Mutations in a minibinder directed at cobalamin biosynthesis protein CbiX

An isoleucine on a β-strand lies at the centre of this site, offering its backbone for strand pairing and its side chain to a hydrophobic patch beside a helix. It belongs to cobalamin biosynthesis protein CbiX from unclassified Candidatus Omnitrophota, the target of a 69-residue minibinder. All structures here are computed, and each effect reflects how a structure prediction model rates the interface, with nothing measured.

Target sequence: MKHFLVVSHGSRSPKTKQEMTALVAKLKEKVRSGQVSYAFLEIESPSIPQAVDNSVKEGAAEIVLVLNFLNPGRHVDEDVPRIVQEAQKKYPKVSFRITQPVGQHSKIVDLFLDMM

Starting binder sequence: RGFIVVDGRDGDVHYFRFIPVSDDEPPFRFRYDARTGRLRQLTPRRTRAARLARRAVRRYIRRYPEDFQ

Co-folded model of the target and the binder:
């Protein structure tokens, strides 16, 4: 079974979790198969390790971390991969994958044009 | 044994890392040219681990062909 974890930085604002909850609900309506949930790098729960643990308990054989970041940087290049490396040691039979940040997707230009 | 990170693209060229679970091995980096179908290793070590990483990246590209055109 495939699980998609939408990863965000986290913040002290309650709006952040509310927005992620709404985004995940819409993704669940559109995904053809698999489970969708969210995780936070910092501050908020669930953390990435917690979300991975929950996905494995629910029978995940493949976990895809979908990076809700606009830009590359230390989080994309170092922090998330390091956390996933540790998760891979804990769950050697689970397949992990990390996407590019959403801001690097080719459709981001179309999105900006729609807003202009 | 490891996992794939999609590092981005430049036109028809796509970049990947394969990050081994072992701390003893550095990441392997790859460049895929969608025009030719060629997957090249960018990092210098040509070990068995590197060959397995290359196969994993190739399998990933074949599984999601529309993402890497």

In the starting model, Ile4 and Val6 on the binder's first strand form backbone hydrogen bonds with target Ile98, and binder Phe3 sits among target Pro81, Val84, Gln85, Phe96 and Ile98. The second strand and the following loop meet the target's helical residues from Asp77 to Lys89, while binder Tyr60, Arg63 and Tyr64 face target Lys2, Glu62 and Arg97. Each mutant is made from and compared with the baseline, the best design up to that point.

Tyr60→Met, in the binder's first helix, improves predicted binding and is carried forward. The tyrosine both hydrogen-bonds to target Arg97 and packs against it, whereas methionine keeps only the packing. The hydrogen bond appears dispensable, and a flexible nonpolar chain may fit the aliphatic part of the arginine better.

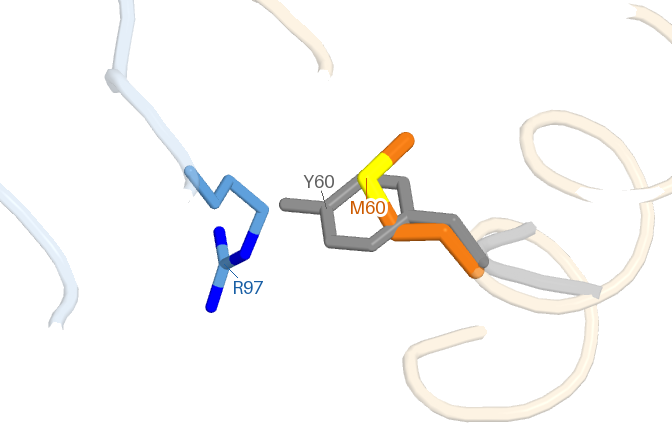
Binder Tyr60→Met beside target Arg97, with the old side chain in gray, the new one in orange and the target residue in blue. These views use one predicted model apiece and draw its polar contacts as dashes; only those that persist from model to model count as bonds in the text.

Val6→Asp, on the first strand, increases predicted affinity and joins the baseline. Backbone hydrogen bonds to target Ile98 and Gln100 persist, and packing extends from Thr99 to include Gln100, although binder Arg9 leaves target Ser106. These polar neighbours may suit aspartate better than valine.

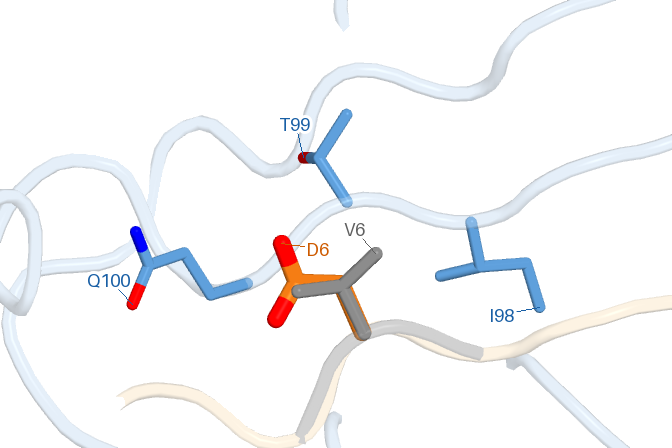
Binder Val6→Asp with target Ile98, Thr99 and Gln100.

Combining Val5→Phe on the first strand with Arg17→Ser on the second greatly reduces predicted binding. Phenylalanine stays on target Ile98 and also reaches Val76, but the short serine loses the arginine's hydrogen bond to the backbone of target Asp77. Binder Ile19 also comes off target Gln85. Either the added bulk or the missing arginine could be responsible, and new hydrogen bonds elsewhere do not compensate.

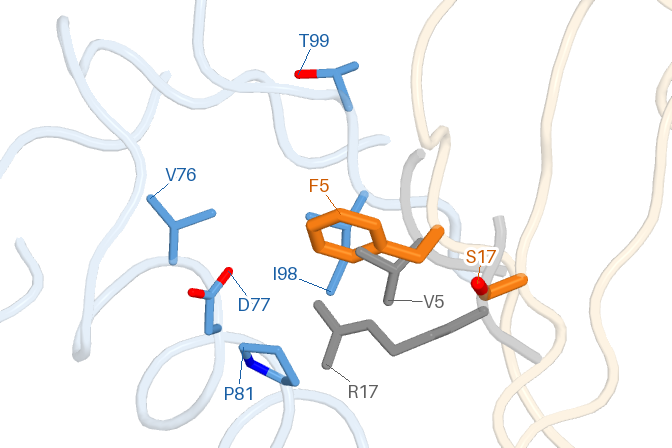
Binder Val5→Phe and Arg17→Ser with target Val76, Asp77 and Ile98.

With Phe18→Trp, on the second strand, predicted binding is essentially unchanged. Neither ring makes a lasting contact with the target, which probably explains the tolerance. Binder Asp23 gains a hydrogen bond to target Gln85 without evident benefit, and the baseline keeps Phe18.

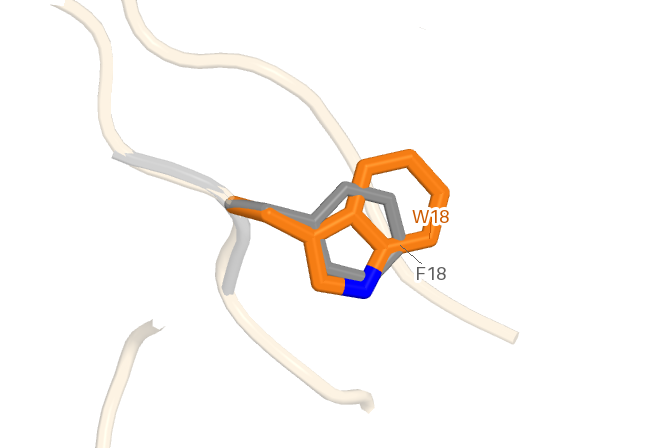
Binder Phe18→Trp, with no target residue near enough to be drawn.

The mutant carrying Asp6→Glu and, on the second strand, Pro20→Ile scores about level with the baseline and is not retained. The longer glutamate preserves the aspartate's contacts and adds a salt bridge to target Arg97. Binder position 20 bonds to target Gln85 through its backbone, which isoleucine can do as well. The extra charge pair thus brings no net gain in this combination.

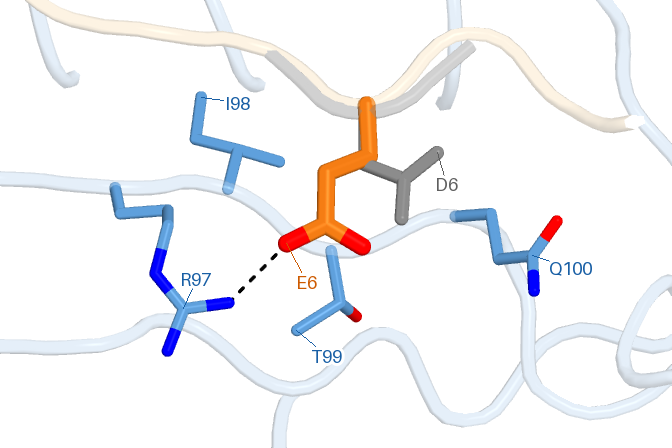
Binder Asp6→Glu with target Arg97, Ile98, Thr99 and Gln100.

Phe3→Ile, on the first strand, gives a poorer predicted binder. Isoleucine still meets target Pro81, Val84 and Phe96 and picks up Gln88, but it loses the ring's contacts with Gln85 and Ile98. In this sequence background, it may cover the hydrophobic patch less effectively.

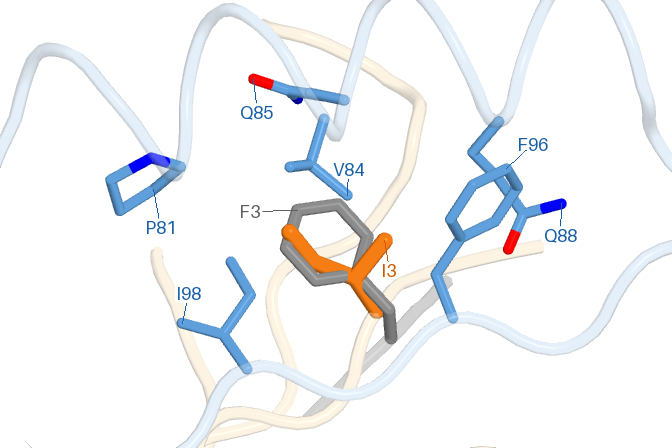
Binder Phe3→Ile among target Pro81, Val84, Gln85, Gln88, Phe96 and Ile98.

Phe3→Tyr sharply decreases predicted affinity. The ring retains most of its packing, and the added hydroxyl hydrogen-bonds to the backbone of target Pro81. Nearby, binder Arg17 loses its bond to target Asp77 and binder Ile19 leaves target Gln85, while other hydrogen bonds form. A plausible reading is that fitting a polar group into this largely nonpolar patch costs more than its bond returns.

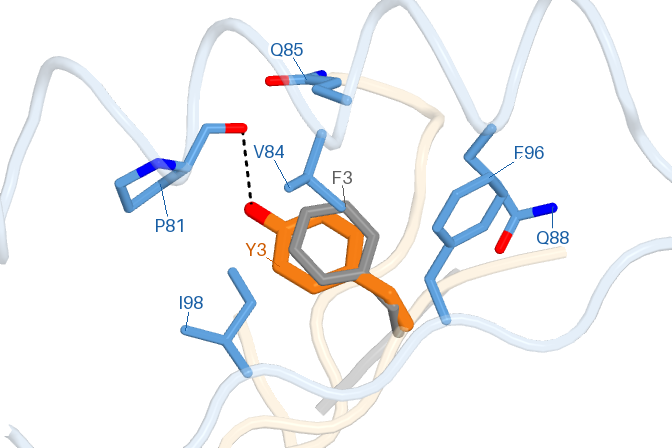
Binder Phe3→Tyr with target Pro81, Val84, Gln85, Phe96 and Ile98.

Ile4→Leu, Asp6→Ser, Arg17→Val and the loop mutation Asp23→Glu together score far below the baseline. Binder Leu4 keeps the backbone bond to target Ile98, and binder Glu23 keeps the salt bridge to target Lys89. Serine, however, loses the backbone pairing with target Ile98 and Gln100, and valine does not reach target Asp77. Those losses are the likelier causes, though they cannot be separated here.

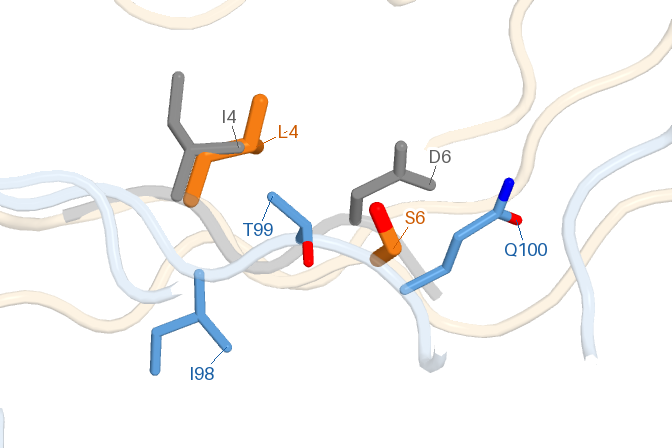
Binder Asp6→Ser and Ile4→Leu alongside target Ile98, Thr99 and Gln100.

When Phe3→Tyr is paired with Asp6→Phe, predicted binding is strongly reduced. The original residues hold the hydrophobic patch and the target strand, but the mutant cannot be placed reliably, so its contacts are unknown. Tyrosine is already damaging alone, which leaves the contribution of binder Phe6 uncertain.

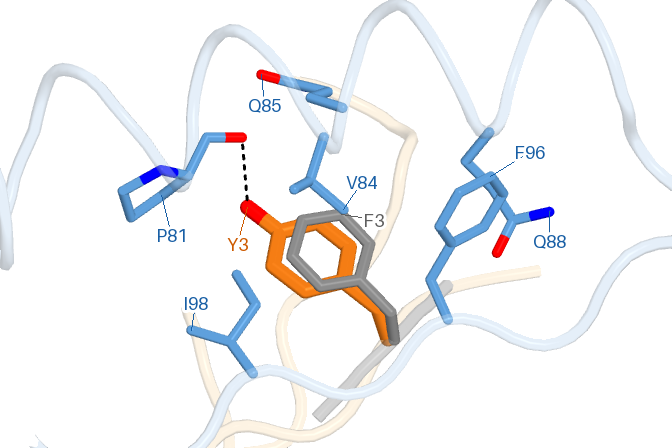
Binder Phe3→Tyr at the site formed by target Pro81, Val84, Phe96 and Ile98.

Asp6→Tyr leaves predicted affinity about the same, and aspartate stays in the baseline. Tyrosine maintains the backbone bonds to target Ile98 and Gln100 and lies against Gln100, though no longer against Thr99. A negative charge therefore seems unnecessary at this position, and there is room for a large side chain.

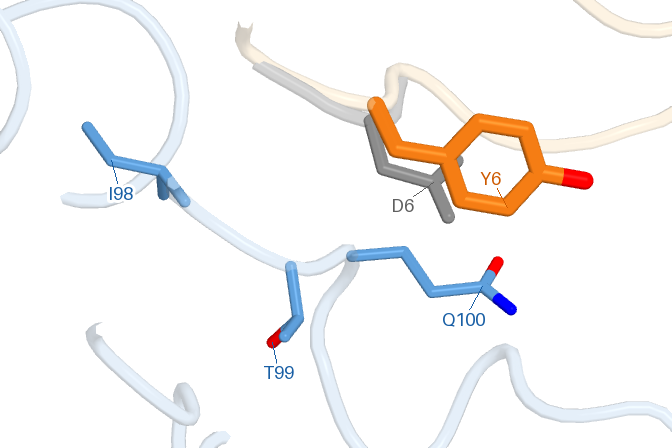
Binder Asp6→Tyr with target Ile98, Thr99 and Gln100.

Phe3→Glu produces a much poorer predicted binder. The ring that lies between the target's helix and strand is removed, and the model finds no dependable arrangement for the complex. Burying a carboxylate against target Val84, Phe96 and Ile98 would be costly, which is the probable explanation.

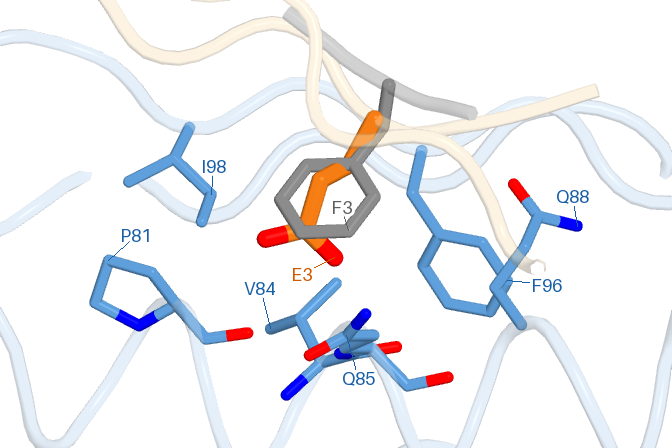
Binder Phe3→Glu with target Pro81, Val84, Phe96 and Ile98.

A mutant combining Phe3→Ile with the loop mutations Arg1→Gly, Ser22→Asp and Asp67→Leu scores above the baseline and replaces it. Isoleucine trades target Ile98 for Gln88 and this time retains Gln85. Binder Gly1 and Leu67 graze target Gln88 and Arg97, respectively, where their predecessors have no stable contact, and position 22 gives up a faint contact with target Gln85. Binder Ile4 gains a backbone bond to target Phe96, and binder Arg63 and Tyr64 make new contacts with target Lys2. Meanwhile, binder Asp6 loses target Gln100, and binder Arg17 loses its bond to target Asp77. Since Phe3→Ile alone is unfavorable, the gain presumably depends on its companions, but none can be singled out.

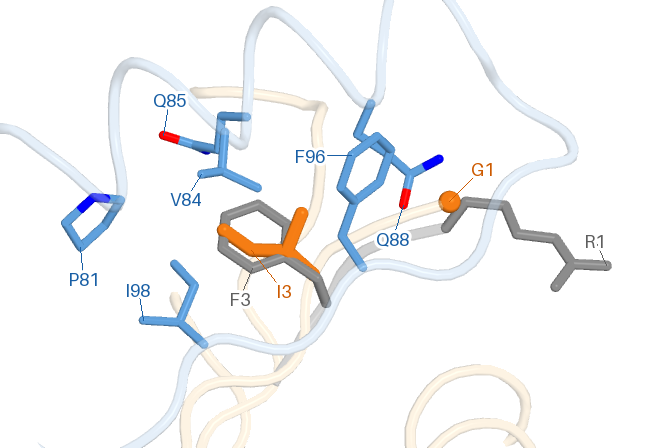
Binder Phe3→Ile and Arg1→Gly with target Val84, Gln85, Gln88 and Phe96.

With Gly1→Ser and Ile3→Val, predicted affinity increases, and both mutations are kept. Serine lightly brushes target Pro92 as well as Gln88. Valine leaves target Pro81 and Gln85, holds Val84, Gln88 and Phe96, and restores the contact with Ile98. Binder Asp23 also gains a hydrogen bond to target Gln85. A compact, strand-favoring side chain may seat well here, although its effect is not isolated from the serine's.

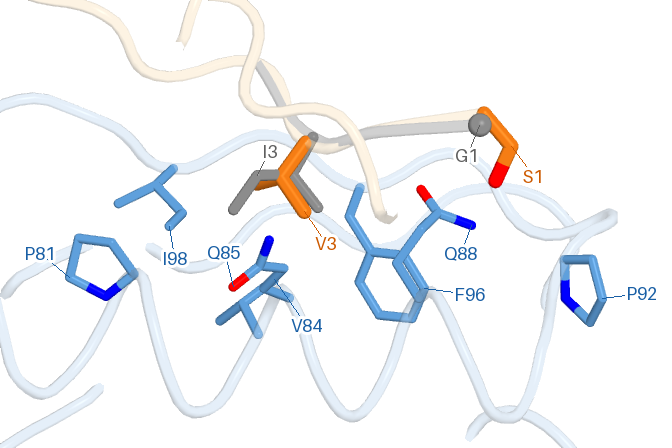
Binder Ile3→Val and Gly1→Ser with target Val84, Gln88, Pro92, Phe96 and Ile98.

Ile19→Trp, on the second strand, reduces predicted binding. Isoleucine rests on target Gln85, whereas the indole lies on Pro81, a helical turn away. The larger ring may fit less well against this face of the helix.

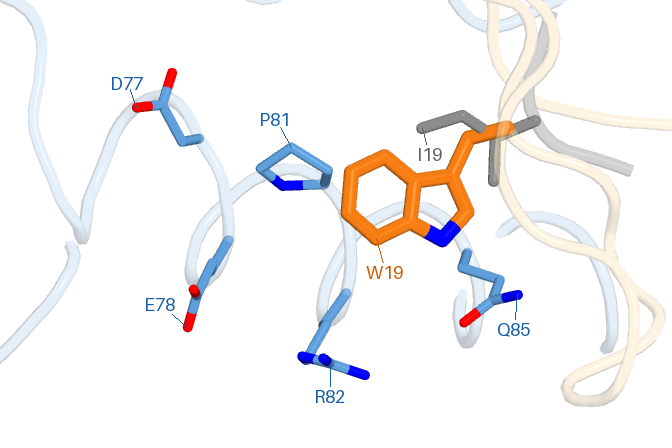
Binder Ile19→Trp with target Pro81, Arg82 and Gln85.

Arg63→Met, in the first helix, has no appreciable effect on predicted binding and is not adopted. Arginine forms a salt bridge with target Glu62 but also sits near the positive charge of target Lys2, while methionine only skims both. Removing an attraction and a repulsion together may roughly cancel.

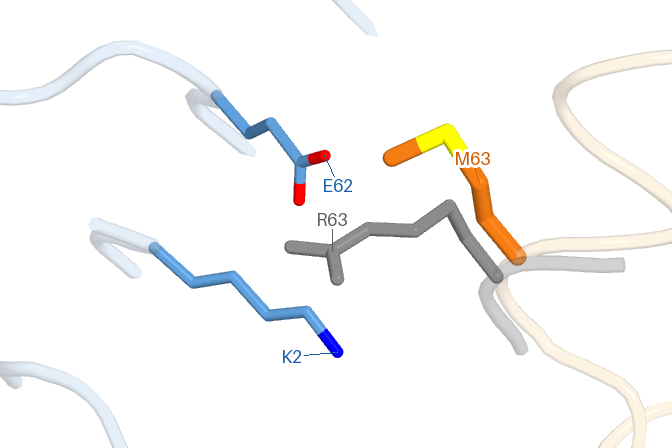
Binder Arg63→Met with target Lys2 and Glu62.

The Leu67→Phe mutant, altered in the loop near the binder's C-terminus, scores below the baseline. Leucine's marginal contact with target Arg97 disappears, the ring finds no consistent partner, and binder Arg63 gains a hydrogen bond to target Ser95. These small changes do not clearly explain the decrease.

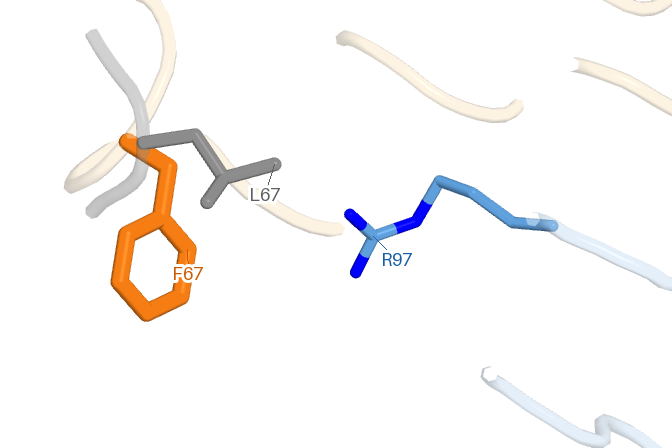
Binder Leu67→Phe near target Arg97.

Asp6→Thr together with Arg17→Leu causes a large decrease in predicted affinity. Threonine reproduces the aspartate's backbone bond to target Ile98 and its packing on Thr99, and leucine loses only a slight contact with target Asp77. The contacts do not account for so large an effect, although replacement of binder Arg17 again accompanies a steep fall.

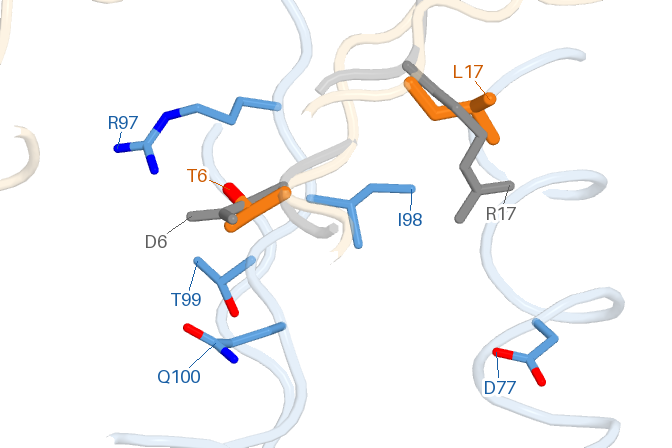
Binder Asp6→Thr and Arg17→Leu with target Asp77, Ile98 and Thr99.

Gly8→Lys on the first strand, Arg17→Lys and Pro20→Ile on the second, and Tyr64→Phe just beyond the helix yield a far poorer predicted binder. Position 8 remains at the fringe of target Gln100, Lys17 has no persistent contact, and Ile20 loses the backbone bond to target Gln85. Lacking the hydroxyl, binder Phe64 cannot make the tyrosine's hydrogen bond to target Glu62, and its packing moves from target Lys2, Val64 and Arg97 to Glu62 and Ser95. Binder Asp23 also loses its bonds to target Gln85 and Lys89. Such scattered changes suggest a shift of the whole binder that cannot be assigned to one mutation.

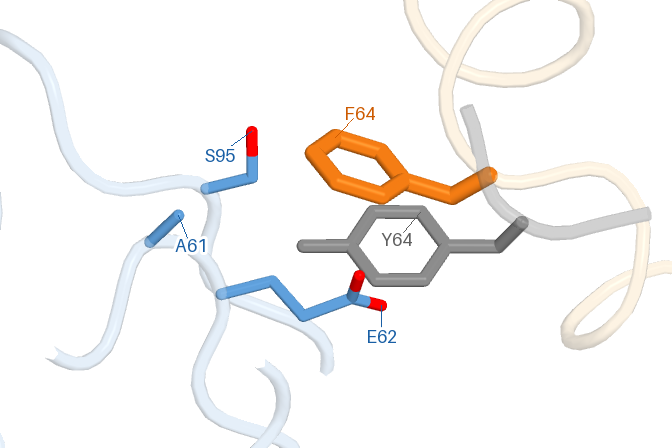
Binder Tyr64→Phe with target Ala61, Glu62 and Ser95, the old binder being superimposed on the new pose.

The best design overall is the baseline established by Gly1→Ser and Ile3→Val. Relative to the start it carries Arg1→Ser, Phe3→Val, Val6→Asp, Ser22→Asp, Tyr60→Met and Asp67→Leu. Its predicted binding is greatly improved, and its interface is modelled with confidence.

Final binder sequence: SGVIVDDGRDGDVHYFRFIPVDDDEPPFRFRYDARTGRLRQLTPRRTRAARLARRAVRRMIRRYPELFQ

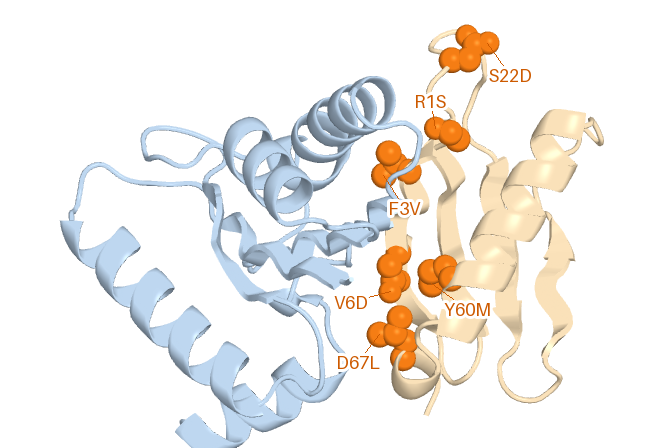
The whole final complex, with the target in pale blue, the binder in pale orange and side chains that differ from the start as orange spheres.

The predictions favor a binder whose first strand pairs with target Phe96 and Ile98 through the backbone of positions 4 and 6, with nonpolar side chains at positions 3 and 5 over the adjoining patch. Position 3 takes phenylalanine or, in the final background, valine, while tyrosine and glutamate are strongly disfavored. Position 6 is more permissive, with aspartate preferred to valine and both glutamate and tyrosine tolerated.

Along the target helix, the favored design places binder Ile19 and the Pro20 backbone on target Gln85, binder Val21 on target Gln88 and Lys89, and an acidic residue at position 23 beside that lysine. Keeping binder Arg17 is prudent, since every mutant lacking it scores far lower, although it is never changed alone. At the other end, the predictions favor methionine at binder position 60 against target Arg97, and the best design retains binder Tyr64 bonded to target Glu62. They argue against tryptophan at position 19 and phenylalanine at position 67, and against assuming that an added hydrogen bond or salt bridge will by itself increase predicted affinity.